The starting design was a 123-residue nanobody against a DUF4440 domain-containing protein, sitting on its target mainly through its CDR3 loop and one face of its framework.

Target sequence: MDLTALTPVQRSLWSRVEELWQLGIAQDPEPVRRALHPDYCGWVTGTDAPHDRAAAVASVGPGSPRILGHRLEPLAVSVFEDMVGVVHYRYEADVETTAGAGRSVTGRWSEVYLRRNGEWTMISVSGGPDGER

Starting nanobody: EVQLVESGGGLVQPGGSLRLSCAASGFTIGNGVMGWFRQAPGQEREFVALIYSRGDRTDYSDSARGRFTISRDNAKNTVYLQMNSLKPEDTGVYFCAAYREVDDVVGFFTYYWGQGTQVTVSS

The predicted pose of the binder on its target:
Amino acid sequence: MDLTALTPVQRSLWSRVEELWQLGIAQDPEPVRRALHPDYCGWVTGTDAPHDRAAAVASVGPGSPRILGHRLEPLAVSVFEDMVGVVHYRYEADVETTAGAGRSVTGRWSEVYLRRNGEWTMISVSGGPDGER
Amino acid sequence: EVQLVESGGGLVQPGGSLRLSCAASGFTIGNGVMGWFRQAPGQEREFVALIYSRGDRTDYSDSARGRFTISRDNAKNTVYLQMNSLKPEDTGVYFCAAYREVDDVVGFFTYYWGQGTQVTVSS
Repeated sequence: MDLTALTPVQRSLWSRVEELWQLGIAQDPEPVRRALHPDYCGWVTGTDAPHDRAAAVASVGPGSPRILGHRLEPLAVSVFEDMVGVVHYRYEADVETTAGAGRSVTGRWSEVYLRRNGEWTMISVSGGPDGER
Repeated sequence: EVQLVESGGGLVQPGGSLRLSCAASGFTIGNGVMGWFRQAPGQEREFVALIYSRGDRTDYSDSARGRFTISRDNAKNTVYLQMNSLKPEDTGVYFCAAYREVDDVVGFFTYYWGQGTQVTVSS
């Protein structure tokens, strides 16, 4: 996708996606909590039920995998009525295993955002690693 | 399909003990990280204890250290939380959590979660 073709609102949405990845790398739950809507509900491939905001925030904390590096490939960046943002993208990441070695992983996320007072807040996510059923 | 099912919660007096169990299905618990988190009404879900794939590494929150012990039984595919010297502030829903290295989930959504078991500590 040619990022230079994005409108200013679309670029602000994609910048928010990039910012959220940086927050996950920092492994600090509080900024992540502020980026998610109180009624957030997401669903990761391979799990048997959707998860809520508290679960998503808690996933950033202790014991979560450390991201050593990543690359994001935007496939679609859409804004509806200056209010709802939808992104679809592929990711590639190197993560630290519990043994301390690096492991390369790839996957896809679809994320939905609500725009309020010029700020994007995530309301849902779907996706996960490639090869999930 | 990965499932985590917690059990062992209940009502207990201050100073009492409970043992929580988390039975896993759809994967073998020896890979990655398993743990317990808790959530009181109106509060965020907070870290309690973690056990790592190497078996003898554990981490505890400050409030749990010295009172709670996480362990696992690989033959039963089950993780436990022994909770001693319980206090009213330990009241909440306790969730089992798992991060599976073989699934390679990354981002904010790395843990699988159970549905939780209620622990109530009151006089």

Numbering runs sequentially along each chain, not by an antibody scheme. In CDR3, V106, F108 and F109 lay against largely hydrophobic target residues, including W21, Y91, W109 and M122. Framework residues F37 and W113 covered the target helix at A58, while the binder's F47 and L50 met the target's loop residue P62. Binder S53 and E101 hydrogen-bonded to T98, in another target loop. All structures and binding outcomes here are computational predictions, not experimental observations.

## Candidate 1

In a word, the prediction for V33→N + Y99→R + V102→E was better. In CDR1, V33 had only grazed the target, whereas N33 hydrogen-bonded to target T98 and the G63 backbone. In CDR3, R99 exchanged tyrosine's contact with target P65 for a bond to the S59 backbone, and E102 found no lasting partner.

The pose also shifted: binder Y52 bonded to target G63, and a salt bridge from binder E44 to target R53 appeared as another, from binder R45 to target D52, vanished. Offering donors to exposed backbone plausibly helped, though no single change can take the credit. This became the incumbent.

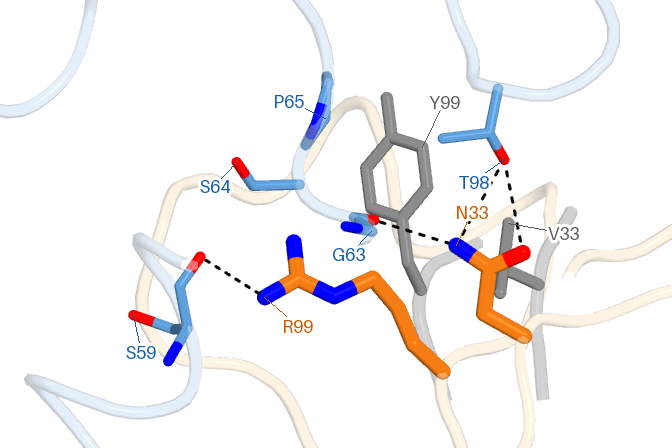
Y99→R and V33→N near target S59, G63 and T98, with old side chains gray, new ones orange and target residues blue. Only one of the repeated predictions is pictured each time, with dashes for its possible hydrogen bonds; a bond that most other predictions lack is treated as absent in the text.

## Candidate 2

With D104→E, predicted binding held steady. The longer CDR3 side chain kept its contacts with target P65 and T97 and added hydrogen bonds to T98, while binder R99 lost its packing against target S59. Exposed hydrogen bonds compete with water, which may explain the lack of gain. The incumbent stayed.

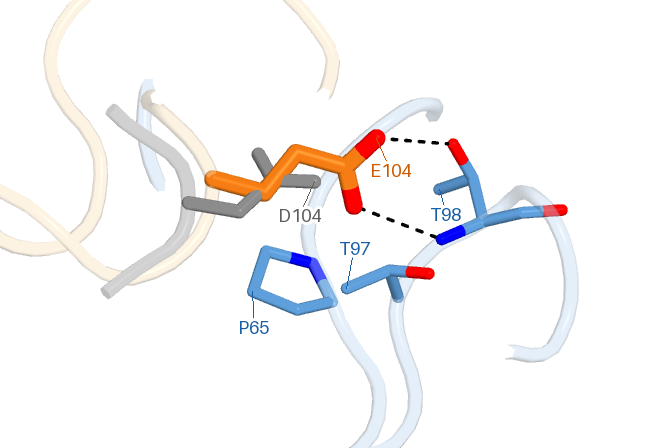
D104→E beside target P65, T97 and T98.

## Candidate 3

Relative to the incumbent, R99→Q + Y111→I made the modelled interaction weaker. Glutamine lost arginine's bond to the target's S59 backbone and only brushed A58 and G63. Binder I111 still touched target A58 and added S59. The lost bond is a plausible cause, but so is removing the aromatic ring. Neither change was kept.

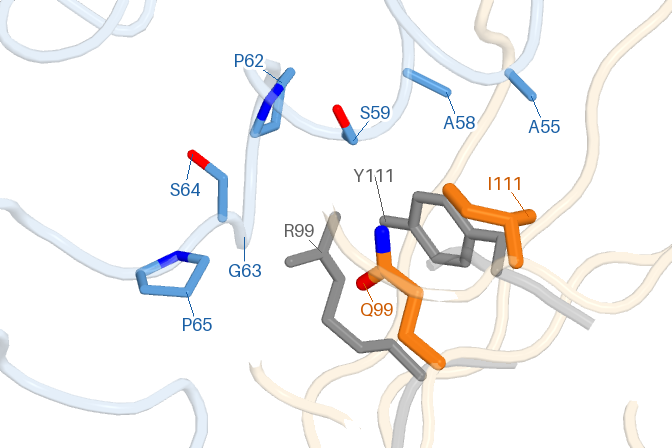
R99→Q + Y111→I around target A58, S59, P62 and G63.

## Candidate 4

Of the incumbent and the N33→Q + S53→M variant, the better predicted binder was the incumbent, by far. Q33 still bonded to the target's G63 backbone but no longer to T98, and M53 in CDR2 settled against target A99. Binder Y52 switched its backbone partner from G63 to P62. The shorter amide may fit better between the target loops, although the bulkier methionine could share the blame.

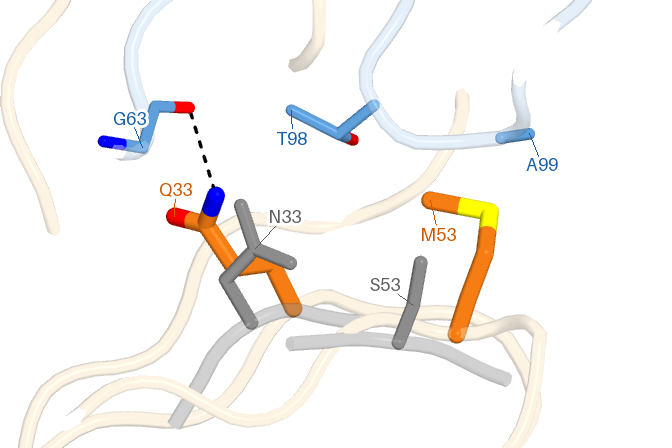
N33→Q + S53→M with target G63, T98 and A99.

## Candidate 5

All told, the V106→L variant was predicted to bind more weakly. In the incumbent, this CDR3 valine only skimmed target Y91, and leucine held no consistent contact at all. Binder Y52 also lost its bond to target G63. The extra bulk seemed to disturb the fit without filling anything, and valine stayed.

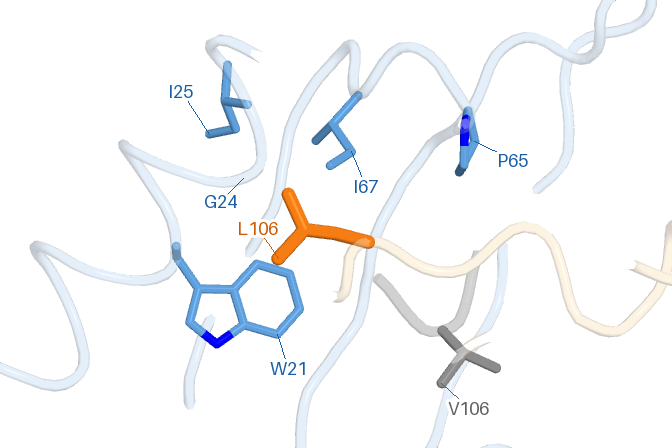
V106→L near target W21, G24 and I67, with the old binder overlaid on the new pose.

## Candidate 6

G107→F brought a gain in predicted affinity. Glycine had made no sustained contact, but the new CDR3 ring lay against target G24 and I67, and neighbouring binder F108 gained contact with target W109. Burying hydrophobic surface probably outweighed the losses elsewhere, including a backbone bond from binder F109 to target S59. This became the incumbent.

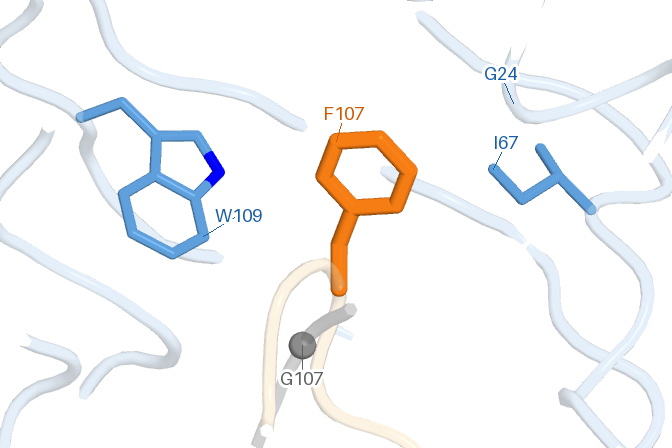
G107→F with target G24, I67 and W109.

## Candidate 7

The one-word prediction for D104→N was worse. Aspartate had been hydrogen-bonding to target T98, whereas the neutral amide bonded to target R103 and lay against the target's V105 and P129. Binder N33 lost its T98 bond too. An acidic residue here may help hold that target loop, and the change was dropped.

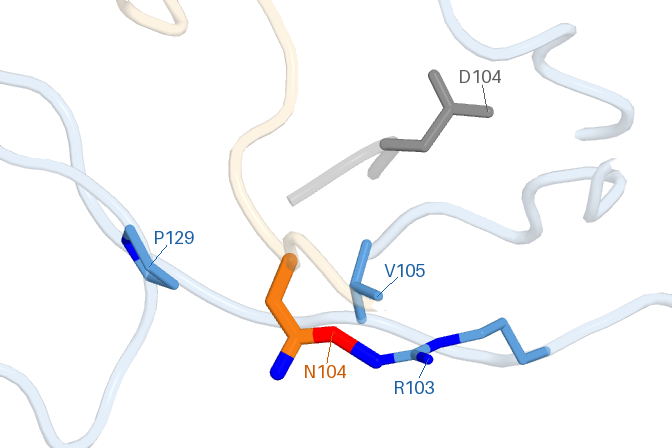
D104→N near target R103, V105 and P129, with the old binder overlaid on the new pose.

## Candidate 8

With R99→T + T110→S, computed binding weakened sharply. Both changes shortened CDR3 side chains. T99 lost the bond to the target's S59 backbone, and S110 only grazed target T47 and H51, where threonine had rested against H51 and A55. This again suggested that arginine's reach mattered, without isolating it. The incumbent stood.

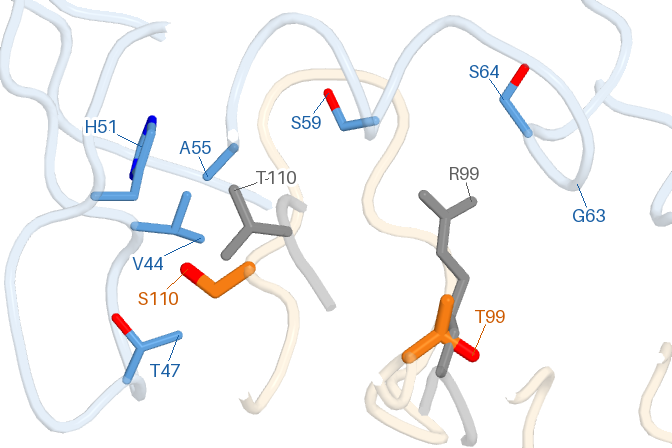
R99→T + T110→S among target T47, H51, A55 and S59.

## Candidate 9

Against the incumbent, T110→D made the predicted interaction neither stronger nor weaker. Aspartate gave up the contacts with target H51 and A55, while binder V105 picked up target V44. Threonine stayed, but its contacts looked dispensable, which pointed toward position 99 as the likelier source of the previous loss.

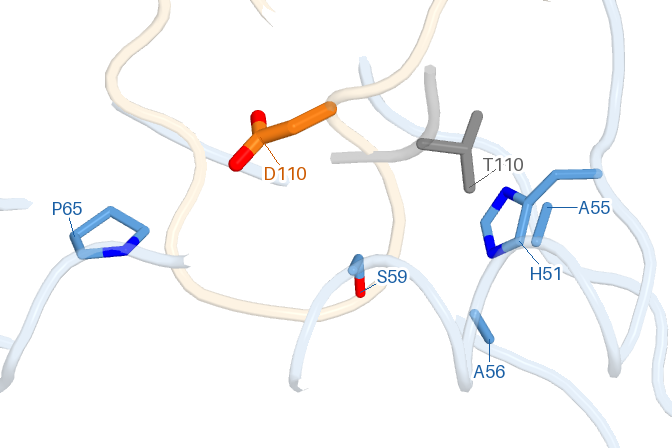
T110→D near target H51, A55 and S59.

## Candidate 10

Between the incumbent and N33→L + Y52→H + T110→V, the predicted better binder was the incumbent. Leucine touched target G63, but its side chain could not hydrogen-bond to T98. Histidine in CDR2 stayed against target T98 yet lost tyrosine's bond to the G63 backbone, and valine retained only target H51. Losing polar links to both loops was a likely cost.

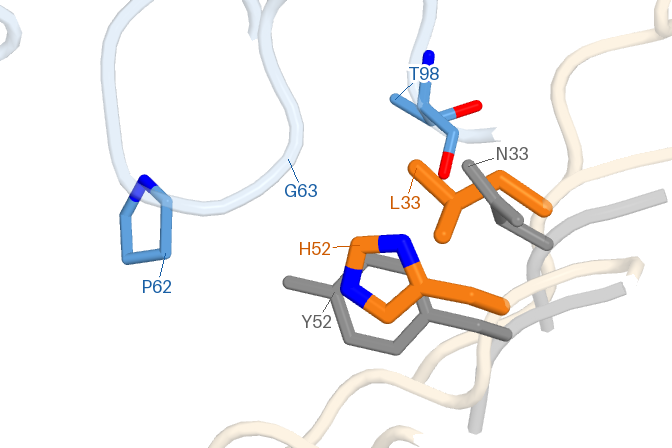
N33→L and Y52→H beside target P62, G63 and T98.

## Candidate 11

Overall, the E101→D + V105→A variant was expected to bind no differently. Binder position 101 went from no stable contact to a faint touch on target R103, while binder position 105 traded R103 for target P129. Neither original CDR3 side chain seemed essential in this setting, and the incumbent remained.

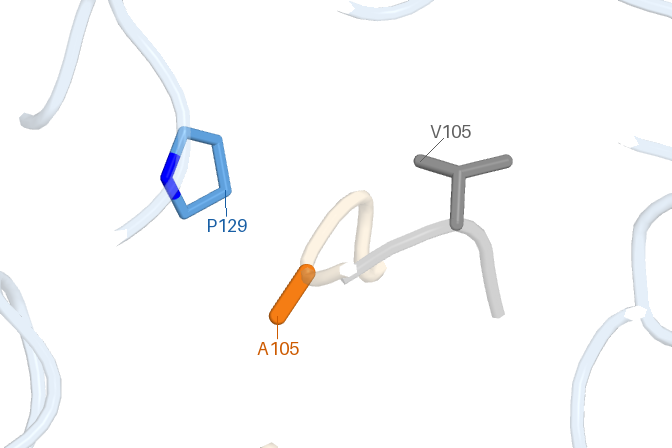
Binder V105→A beside target P129, with the old binder overlaid on the new pose.

## Candidate 12

F108→L meant a loss of predicted affinity. Phenylalanine had lain against W109 and M122 on the target's strands, and leucine kept W109 but exchanged M122 for V125. New backbone bonds to target S59 did not compensate, and binder E1 came near the like-charged target D48. The broad ring probably covered this hydrophobic patch better, and it was retained.

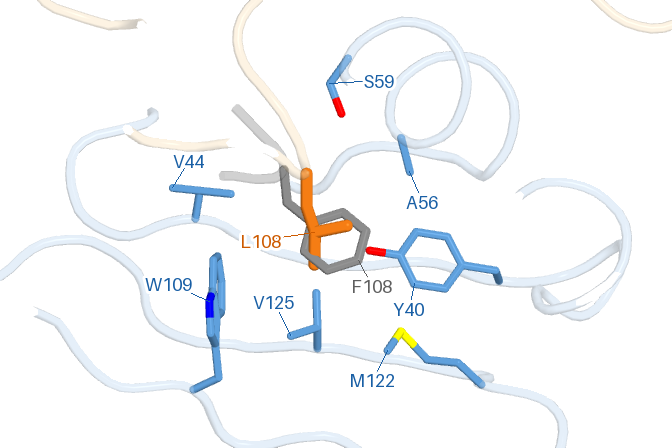
F108→L among target S59, W109, M122 and V125.

## Candidate 13

Summed up in a word, R54→S was predicted to be better. The CDR2 arginine had no regular partner, and serine made only glancing contact with target T98 and A99. The contacts do not explain this gain, though shedding a long, unpaired charge may have helped. The variant became the incumbent.

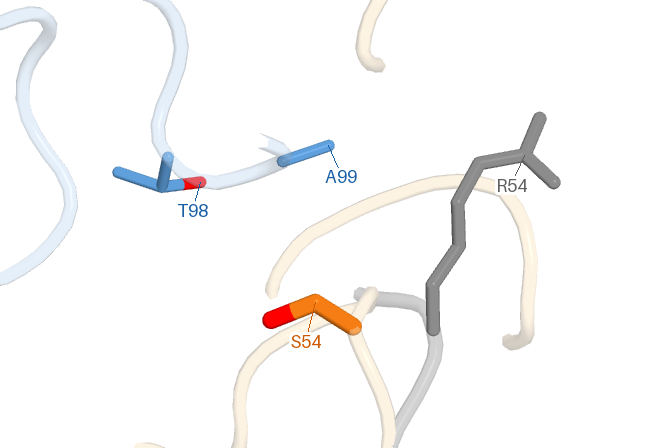
R54→S near target T98 and A99, with the old binder overlaid on the new pose.

## Candidate 14

With V106→L + F109→Y + Y111→W, modelled binding weakened. Binder V106 had by now settled against the target, and leucine lost its contacts with target W21 and V105 and its backbone bond to target W109. Binder Y109 gained hydrogen bonds to target T45, while W111 bonded to the target backbone at A58 instead of P62. Binder Y52 lost its bond to target G63, as it had with V106→L alone, making leucine a reasonable suspect. The set was discarded.

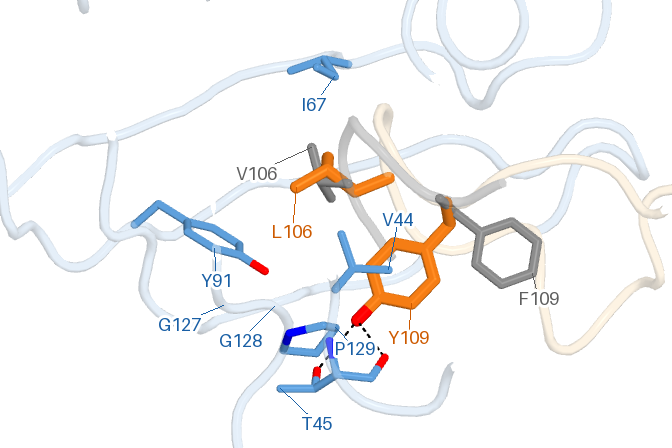
V106→L and F109→Y with target V44, T45, I67 and Y91.

## Candidate 15

Relative to the incumbent, D104→E + F109→Y made the predicted interaction stronger. D104 had been only brushing target R103 and V105, whereas glutamate reached target P65 and T97 and hydrogen-bonded to T98. Tyrosine replaced a loosely engaged phenylalanine and nestled against target V44, T47 and H51. Binder R99 and E101 gained bonds to target A58 and T97, respectively.

D104→E alone had been neutral in an earlier incumbent, and F109→Y was never tried alone, so the gain belongs to the pair in this setting. Both were kept.

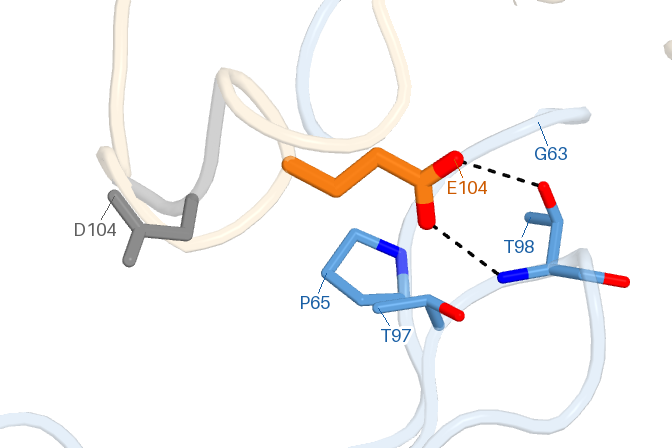
D104→E near target P65, T97 and T98, with the old binder overlaid on the new pose.

## What the target wants

Candidate 15 was the best design overall, predicted to bind far better than the start. It carried V33→N + R54→S + Y99→R + V102→E + D104→E + G107→F + F109→Y.

Final nanobody: EVQLVESGGGLVQPGGSLRLSCAASGFTIGNGNMGWFRQAPGQEREFVALIYSSGDRTDYSDSARGRFTISRDNAKNTVYLQMNSLKPEDTGVYFCAARREEDEVVFFYTYYWGQGTQVTVSS

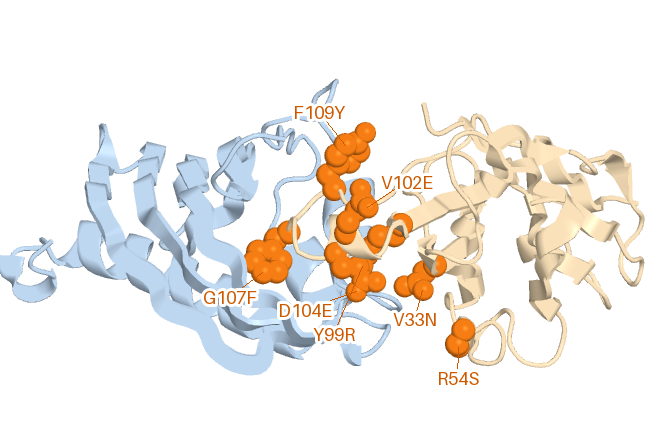
The final complex, with the target pale blue, the binder pale orange and side chains that differ from the start as orange spheres.

The predictions favored aromatic rings at binder positions 107 and 108, each supported by a single change. F107 ended against target W21, I67 and Y91, and F108 against target A56, W109, M122 and V125. Binder F37, F47, L50 and W113 covered target A58 and P62 but were never varied.

Around that hydrophobic core, the predictions favored polar side chains of suitable reach: asparagine at binder 33 and an acid at 104 for target T98, arginine at binder 99 for the target backbone around S59, and tyrosines at binder 52 and 111 for the backbone of target G63 and P62. These preferences, like tyrosine at binder 109, rested mostly on combined changes. Serine was preferred to arginine at binder 54, while binder 101, 105 and 110 tolerated some substitution.

The predictions disfavored leucine at binder 106 or 108, a neutral amide at 104, and combinations that shortened R99 or replaced N33, Y52 or Y111. New hydrogen bonds did not guarantee a predicted gain, so each was best judged alongside what the rest of the interface gave up.